Client: What is the target, and where is the site?

Consultant: It is a PqqD family protein from Bacteroidota, possibly a single domain. The site spans strands, loops and part of a helix.

Client: The target sequence is: MRILQNCKLRDIAGEKMLIVKSNGKLDFTKVVLMNSSAQLLYNELKDKSFTSADAAALLVNSYGIDAADAVRDSSNWLESMTKAGLITE

Our starting nanobody is: QVQLVESGGGLVQAGGSLRLSCAASGSPISKLIVGWYRQAPGKQRDFLAVIFPSGSTFYADSVKGRFTISRDNAKNTAYLQMNSLKVEDTAVYYCAAKDYNEVEMSYWGQGTQVTVSS

Modelled complex:
Amino acid sequence: MRILQNCKLRDIAGEKMLIVKSNGKLDFTKVVLMNSSAQLLYNELKDKSFTSADAAALLVNSYGIDAADAVRDSSNWLESMTKAGLITE
Amino acid sequence: QVQLVESGGGLVQAGGSLRLSCAASGSPISKLIVGWYRQAPGKQRDFLAVIFPSGSTFYADSVKGRFTISRDNAKNTAYLQMNSLKVEDTAVYYCAAKDYNEVEMSYWGQGTQVTVSS
Repeated sequence: MRILQNCKLRDIAGEKMLIVKSNGKLDFTKVVLMNSSAQLLYNELKDKSFTSADAAALLVNSYGIDAADAVRDSSNWLESMTKAGLITE
Repeated sequence: QVQLVESGGGLVQAGGSLRLSCAASGSPISKLIVGWYRQAPGKQRDFLAVIFPSGSTFYADSVKGRFTISRDNAKNTAYLQMNSLKVEDTAVYYCAAKDYNEVEMSYWGQGTQVTVSS
């Protein structure tokens, strides 16, 4: 899968988010809230082809967390990105 | 199942003020991300303002300094205070909301008309 670039990362009053573009314009009805783990995944993967296993491995390698927690957290983030229309196969 | 109902629209002279209300039911408004939008005939829907569960706010540049979003959690209601109104503010105004963890605004009001005359 790949991350589509029809979005903009913004910091709004301490809230980090990806704001989706619709028709070339920012659409604030579609946002993905970005905690530190989500920011890491986005920054590492936005220019690559990757699998869900690659995303989970990034969290394990970067934070030393349980594999089960990494799979849950990366899957939740990828679901949000998919709902936003920011993922392609 | 969240429902939103806007009120407070109407006719106002340029330079005037209006306060729009968005009454929520089905969920505490304090747990929602709530936004105000507007759409003039033949135009795309414009974002105006958003309030987060934390109370943090964000405004479109076109209304910053003139419009204020707020909420009253006890009344389960969000507000848009609109000051220094201009003819170009004429539109149907919508409130919208989503659960914090959802991507899209899932709940939309029916809209309230605001008409600004010169």

Consultant: Numbering runs sequentially along each chain, without an antibody scheme. Structures, and every gain, loss or lack of change in binding, are computed rather than measured.

Client: The first step mutates the nanobody with S54K, Y100F and E104Y. What happens?

Consultant: Ser54 grazes target Glu15, while Tyr100 rests on target Leu33 and Glu104 on target Lys30. Predicted binding is reduced. No reliable pose emerges, so the cause is unclear.

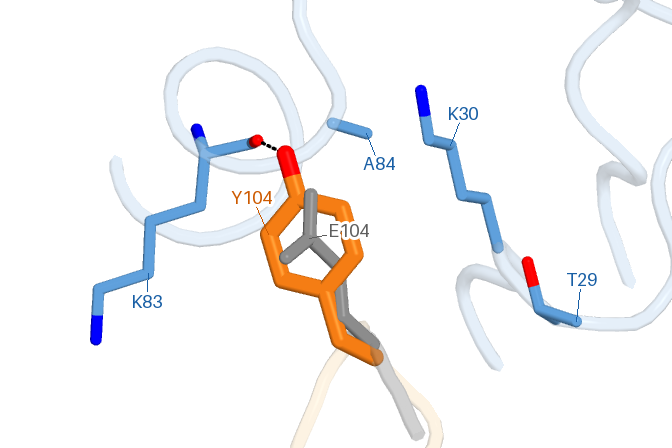
E104Y near target Lys30 and Lys83, with the old side chain gray, the new one orange and target residues blue. Here and below, any dashes link polar atoms that lie close in one sampled model; the text goes by what most predictions agree on, which may be fewer bonds.

Client: What about S56T, F58Y and V103A?

Consultant: Ser56 brushes target Ala13, and Phe58 covers target Ile12 and Phe28. Val103, in CDR3, pairs its backbone with target Val31 and nestles against the target helix at Ser80, Lys83 and Ala84. The modelled interface deteriorates sharply, leaving no dependable pose. Alanine may be too small to reach the helix.

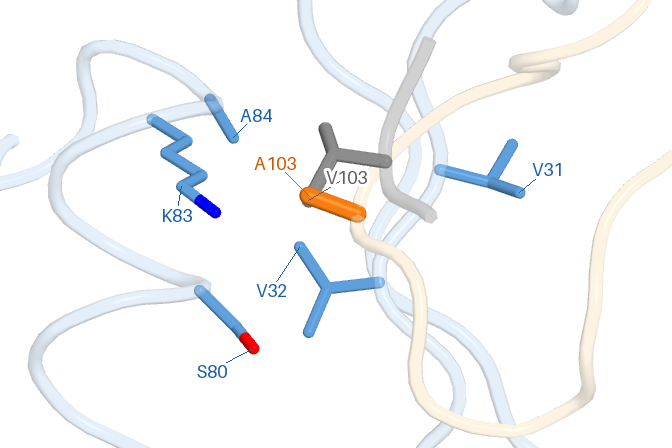
V103A near target Val31, Ser80, Lys83 and Ala84.

Client: And F52Y, S54R and E104P?

Consultant: Phe52, in CDR2, lies against target Met17; Ser54 and Glu104 sit as before. The predicted effect is negative, and the pose uncertain. Proline might distort the backbone between binder residues 103 and 105, which both hydrogen-bond to the target.

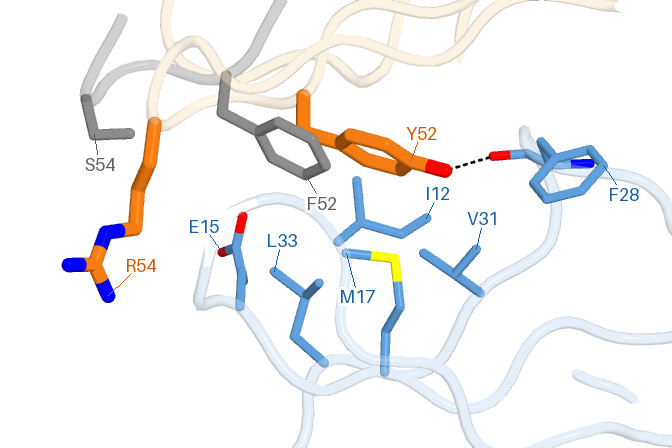
F52Y and S54R near target Glu15, Met17 and Phe28.

Client: How do F52L, T57Q and V103T fare?

Consultant: Phe52 meets target Met17, Thr57 skims target Ile12 and Ala13, and Val103 holds the helix. Predicted binding is greatly reduced, with no trustworthy pose. Threonine resembles valine in shape, but its hydroxyl may suit that largely nonpolar spot poorly.

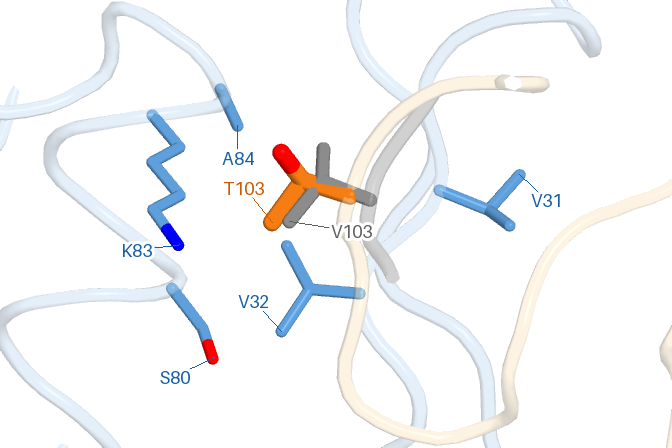
V103T near target Val31, Val32 and Ala84.

Client: Suppose we make E102S and V103F?

Consultant: Glu102 forms a salt bridge with target Lys83, which Val103 also touches. The modelled interface deteriorates, and the placement is unresolved. Either the missing charge or a crowding ring could be responsible.

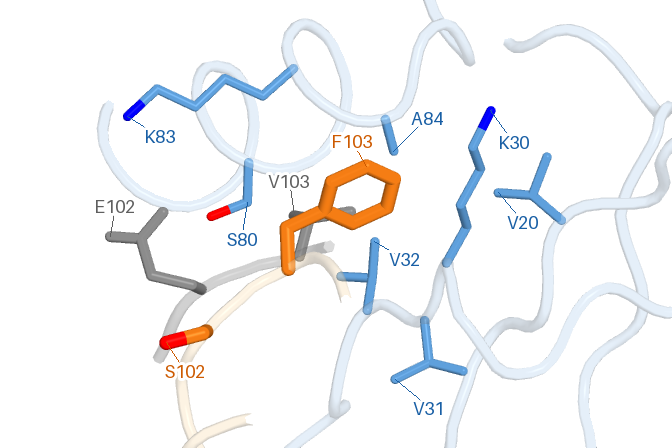
V103F and E102S near target Val32, Ser80 and Lys83.

Client: What of V103Y with E104Q?

Consultant: These replace the valine against the target helix and the glutamate on target Lys30. Again the predicted effect is negative, without a credible pose. Tyrosine may be too bulky, and glutamine gives up a charge complementary to lysine.

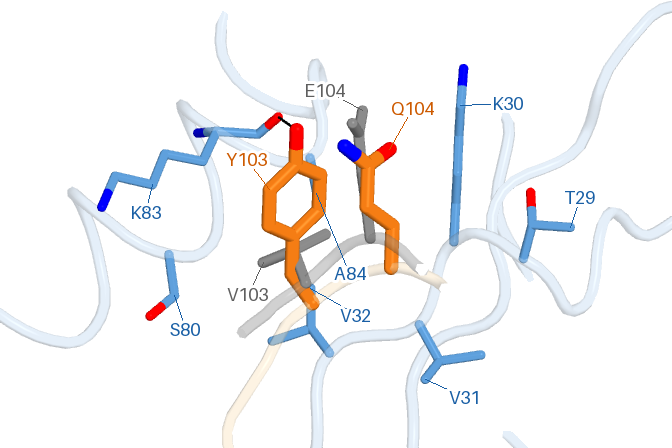
V103Y and E104Q near target Lys30, Val31 and Lys83.

Client: Next come F58Y, Y100R and N101D.

Consultant: Phe58 sits on target Ile12 and Phe28, Tyr100 on target Leu33, and Asn101 has no lasting contact. Predicted binding improves, making this the working design. Tyr58 lies on target Leu26 and Phe28. Arg100 keeps Leu33 and adds a salt bridge to target Glu15, while Asp101 stays unengaged. In the framework, Tyr37 hydrogen-bonds to target Thr29 and Gln44 to target Asn23, though Tyr37 and Trp108 stop packing against Thr29. The new polar contacts plausibly help, but no mutation is isolated.

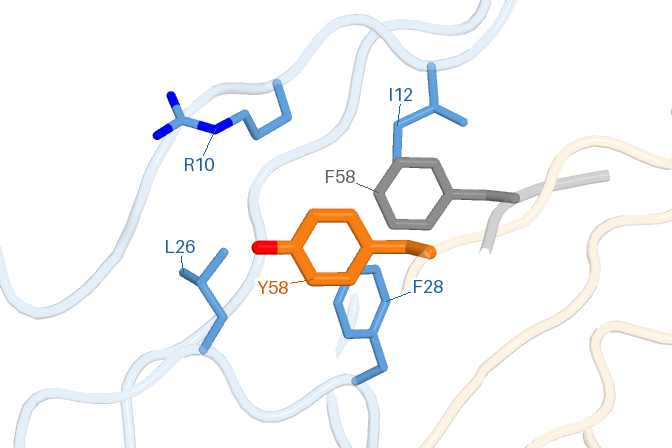
F58Y near target Ile12, Leu26 and Phe28.

Client: On that design, what do K98R and E104N do?

Consultant: Lys98 just reaches target Val31, and Glu104 leans on target Lys30. The modelled interface deteriorates, and no convincing pose remains to explain why.

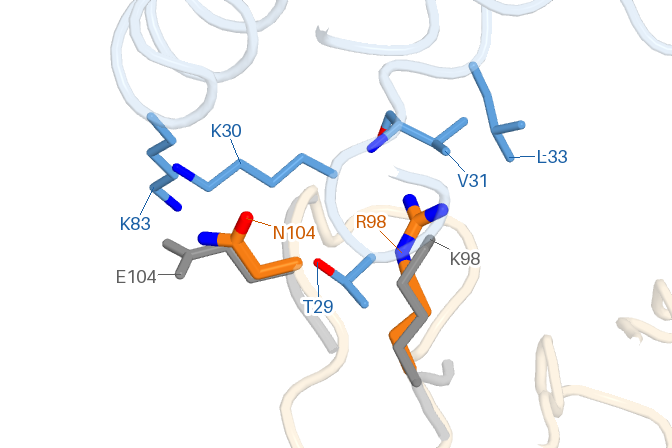
E104N and K98R near target Lys30 and Val31.

Client: And S54W, S56M and Y58G?

Consultant: Ser54 has no stable partner, Ser56 grazes target Ile12 and Ala13, and Tyr58 covers target Leu26 and Phe28. The predicted effect is strongly negative, and the pose unreliable. Glycine removes the whole ring, probably uncovering that hydrophobic patch.

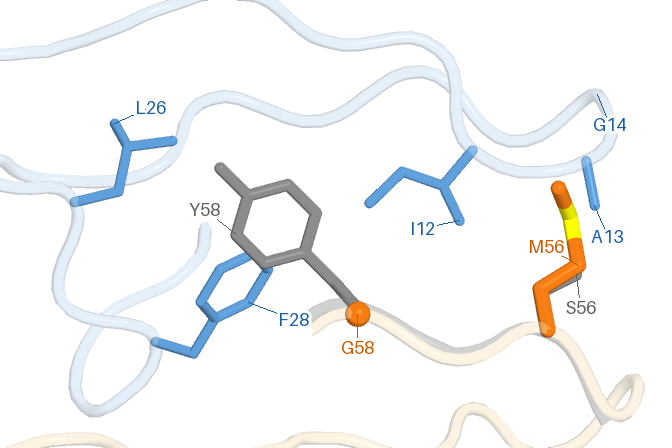
Y58G and S56M near target Ile12, Leu26 and Phe28, with the variant laid onto the earlier pose.

Client: What about Y58L alone?

Consultant: It replaces that same ring over target Leu26 and Phe28. Predicted binding is reduced. Leu58 touches target Ile12 and Phe28 but misses Leu26. Binder Glu104 gains a salt bridge to target Lys30, yet Tyr37 and Met105 lose hydrogen bonds to the backbone of target Thr29. An aromatic ring seems to seat the binder better.

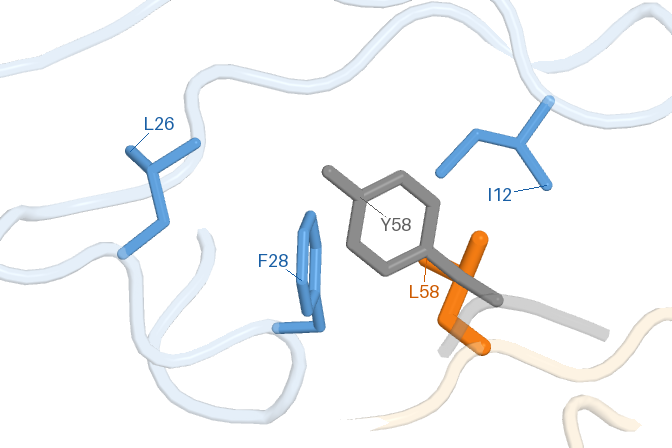
Y58L near target Ile12, Leu26 and Phe28.

Client: How about V50F and S56Y?

Consultant: Val50 contacts target Phe28, while Ser56 is only lightly against target Ile12 and Ala13. The modelled interface improves, and both mutations enter the working design. Phe50 spans target Met17, Phe28 and Val31, and Tyr56 settles onto Ile12 and Ala13. Added nonpolar contact may outweigh the loss of Tyr37's hydrogen bonds to target Thr29 and Gln44's to target Asn23.

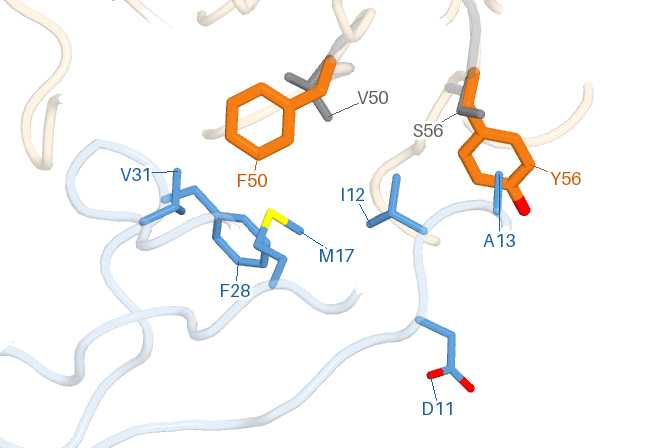
V50F and S56Y near target Ile12, Met17 and Phe28, with the old binder laid onto the new pose.

Client: And reverting with F50V?

Consultant: That removes the ring from target Met17, Phe28 and Val31. The predicted effect is positive, so this becomes the working design. Val50 touches only Phe28, but Tyr37 hydrogen-bonds to the backbone of target Asp27 and Thr29, and Gln44 regains target Asn23. Phenylalanine perhaps kept the framework from settling. The previous gain therefore traces to S56Y, the mutation that stays.

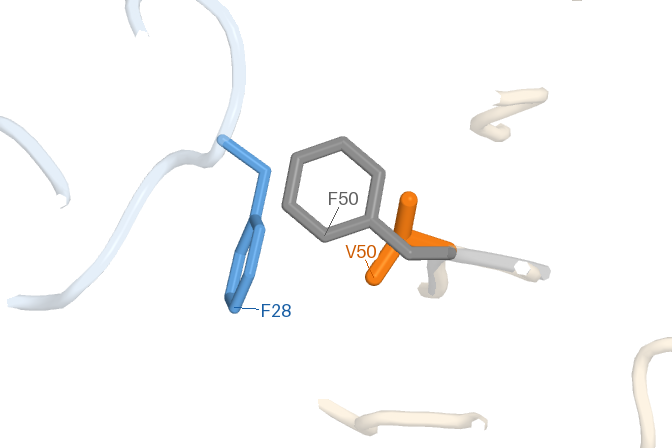
F50V beside target Phe28, with the old binder laid onto the new pose.

Client: What do K98R and E104N do in this background?

Consultant: Lys98 now presses on target Val31, and Glu104 on target Lys30. Predicted binding is much reduced. Arg98 and Asn104 only skim those partners, and Tyr37 loses its bond to target Asp27, suggesting a looser fit.

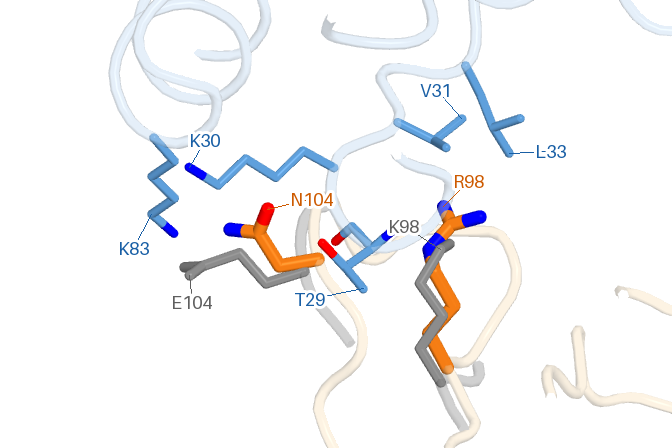
E104N and K98R near target Thr29, Lys30 and Val31.

Client: And K98R by itself?

Consultant: Only the lysine on target Val31 changes. The modelled interface deteriorates markedly. Arg98 keeps Val31 and hydrogen-bonds to the backbone of target Phe28, but Tyr37 again loses target Asp27. The bulkier guanidinium may disturb its surroundings, though the contacts hardly explain so large a drop.

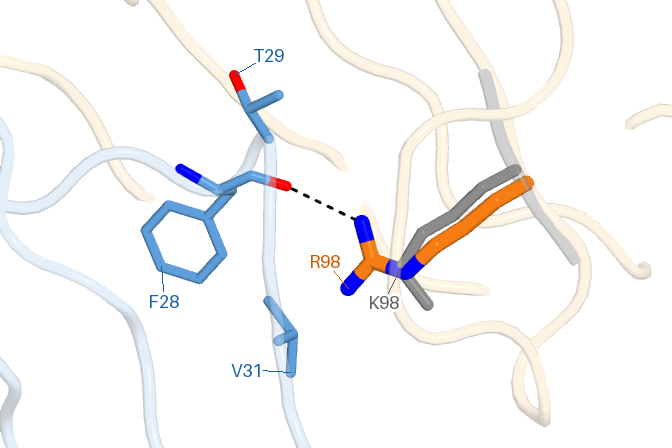
K98R near target Phe28, Thr29 and Val31.

Client: What happens with Y56S and E104N?

Consultant: Tyr56 hydrogen-bonds to target Arg10 and lies on target Ile12; Glu104 rests on target Lys30. The predicted effect is heavily negative. Both shorter replacements make only glancing contact, and Tyr37 and Phe47 lose target Asp27. This fits Tyr56's earlier benefit, although the asparagine's share is unknown.

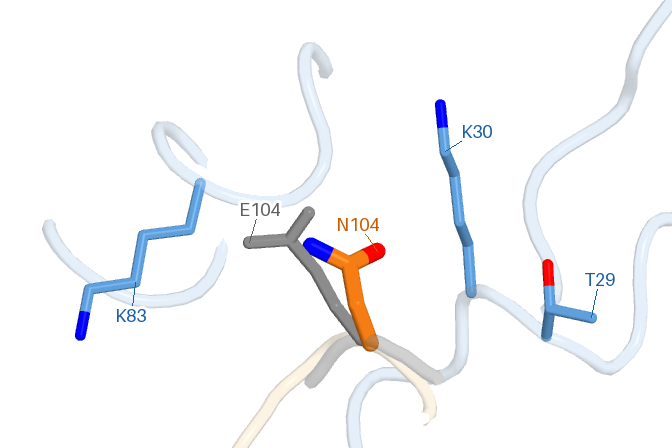
E104N near target Thr29, Lys30 and Lys83.

Client: And S54R with V103I?

Consultant: Ser54 brushes target Ala13, while Val103 links target Val31 with the helix. Predicted binding is reduced, and the pose shifts. Arg54 gains a salt bridge to target Glu15 and a hydrogen bond to the backbone of target Gly14. Ile103 touches target Lys30, Val31, Val32 and Ala84, but loses the backbone pairing, Ser80 and Lys83. Tyr37 and Gln44 also lose hydrogen bonds. Either mutation could be displacing the binder.

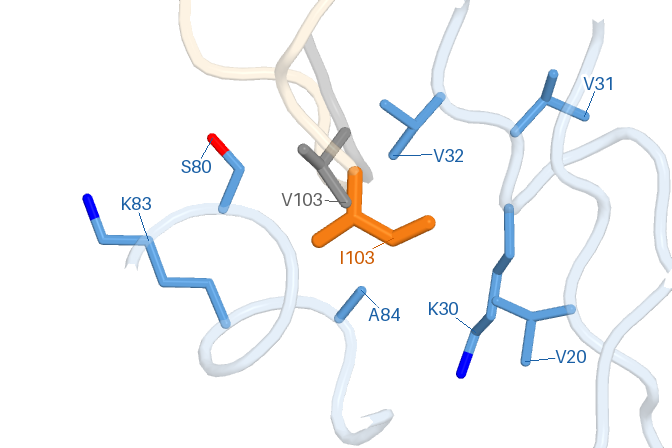
V103I near target Val31, Val32 and Ala84.

Client: Which design is best overall?

Consultant: The one left by F50V, carrying S56Y, F58Y, Y100R and N101D. Its predicted binding is greatly improved over the start, with moderate confidence in the interface.

Its sequence is: QVQLVESGGGLVQAGGSLRLSCAASGSPISKLIVGWYRQAPGKQRDFLAVIFPSGYTYYADSVKGRFTISRDNAKNTAYLQMNSLKVEDTAVYYCAAKDRDEVEMSYWGQGTQVTVSS

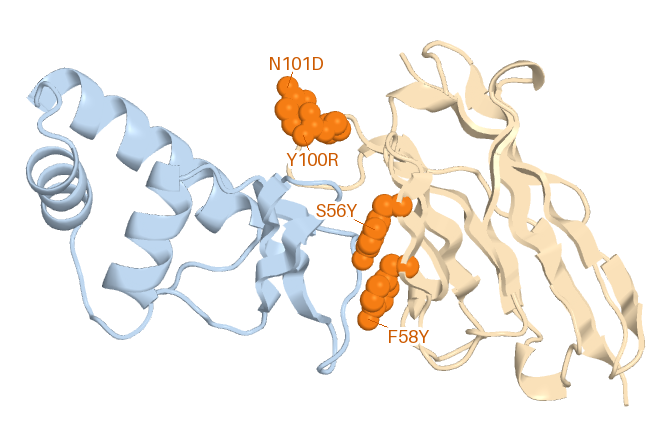
The final complex, target pale blue and binder pale orange, with side chains that differ from the start as orange spheres.

Client: So what does this target want?

Consultant: The predictions favor nonpolar cover for target Phe28 from binder Phe47, a compact Val50, Phe52 and an aromatic residue at 58. Tyr56 suits target Ile12 and Arg10, offering both a ring and a hydroxyl. Framework Tyr37 and Gln44 supply hydrogen bonds.

In CDR3, they favor backbone pairing from Val103 and Met105 to target Val31 and Thr29, lysine at 98 against Val31 and, more tentatively, Arg100 facing target Glu15 and Glu104 beside target Lys30.

They disfavor Phe50, Leu58 and Arg98, each tested alone. Replacing Ser54, Val103 or Glu104 always accompanies a predicted loss, though never in isolation. Extra contacts appear to help little when they cost the hydrogen bonds to the target backbone.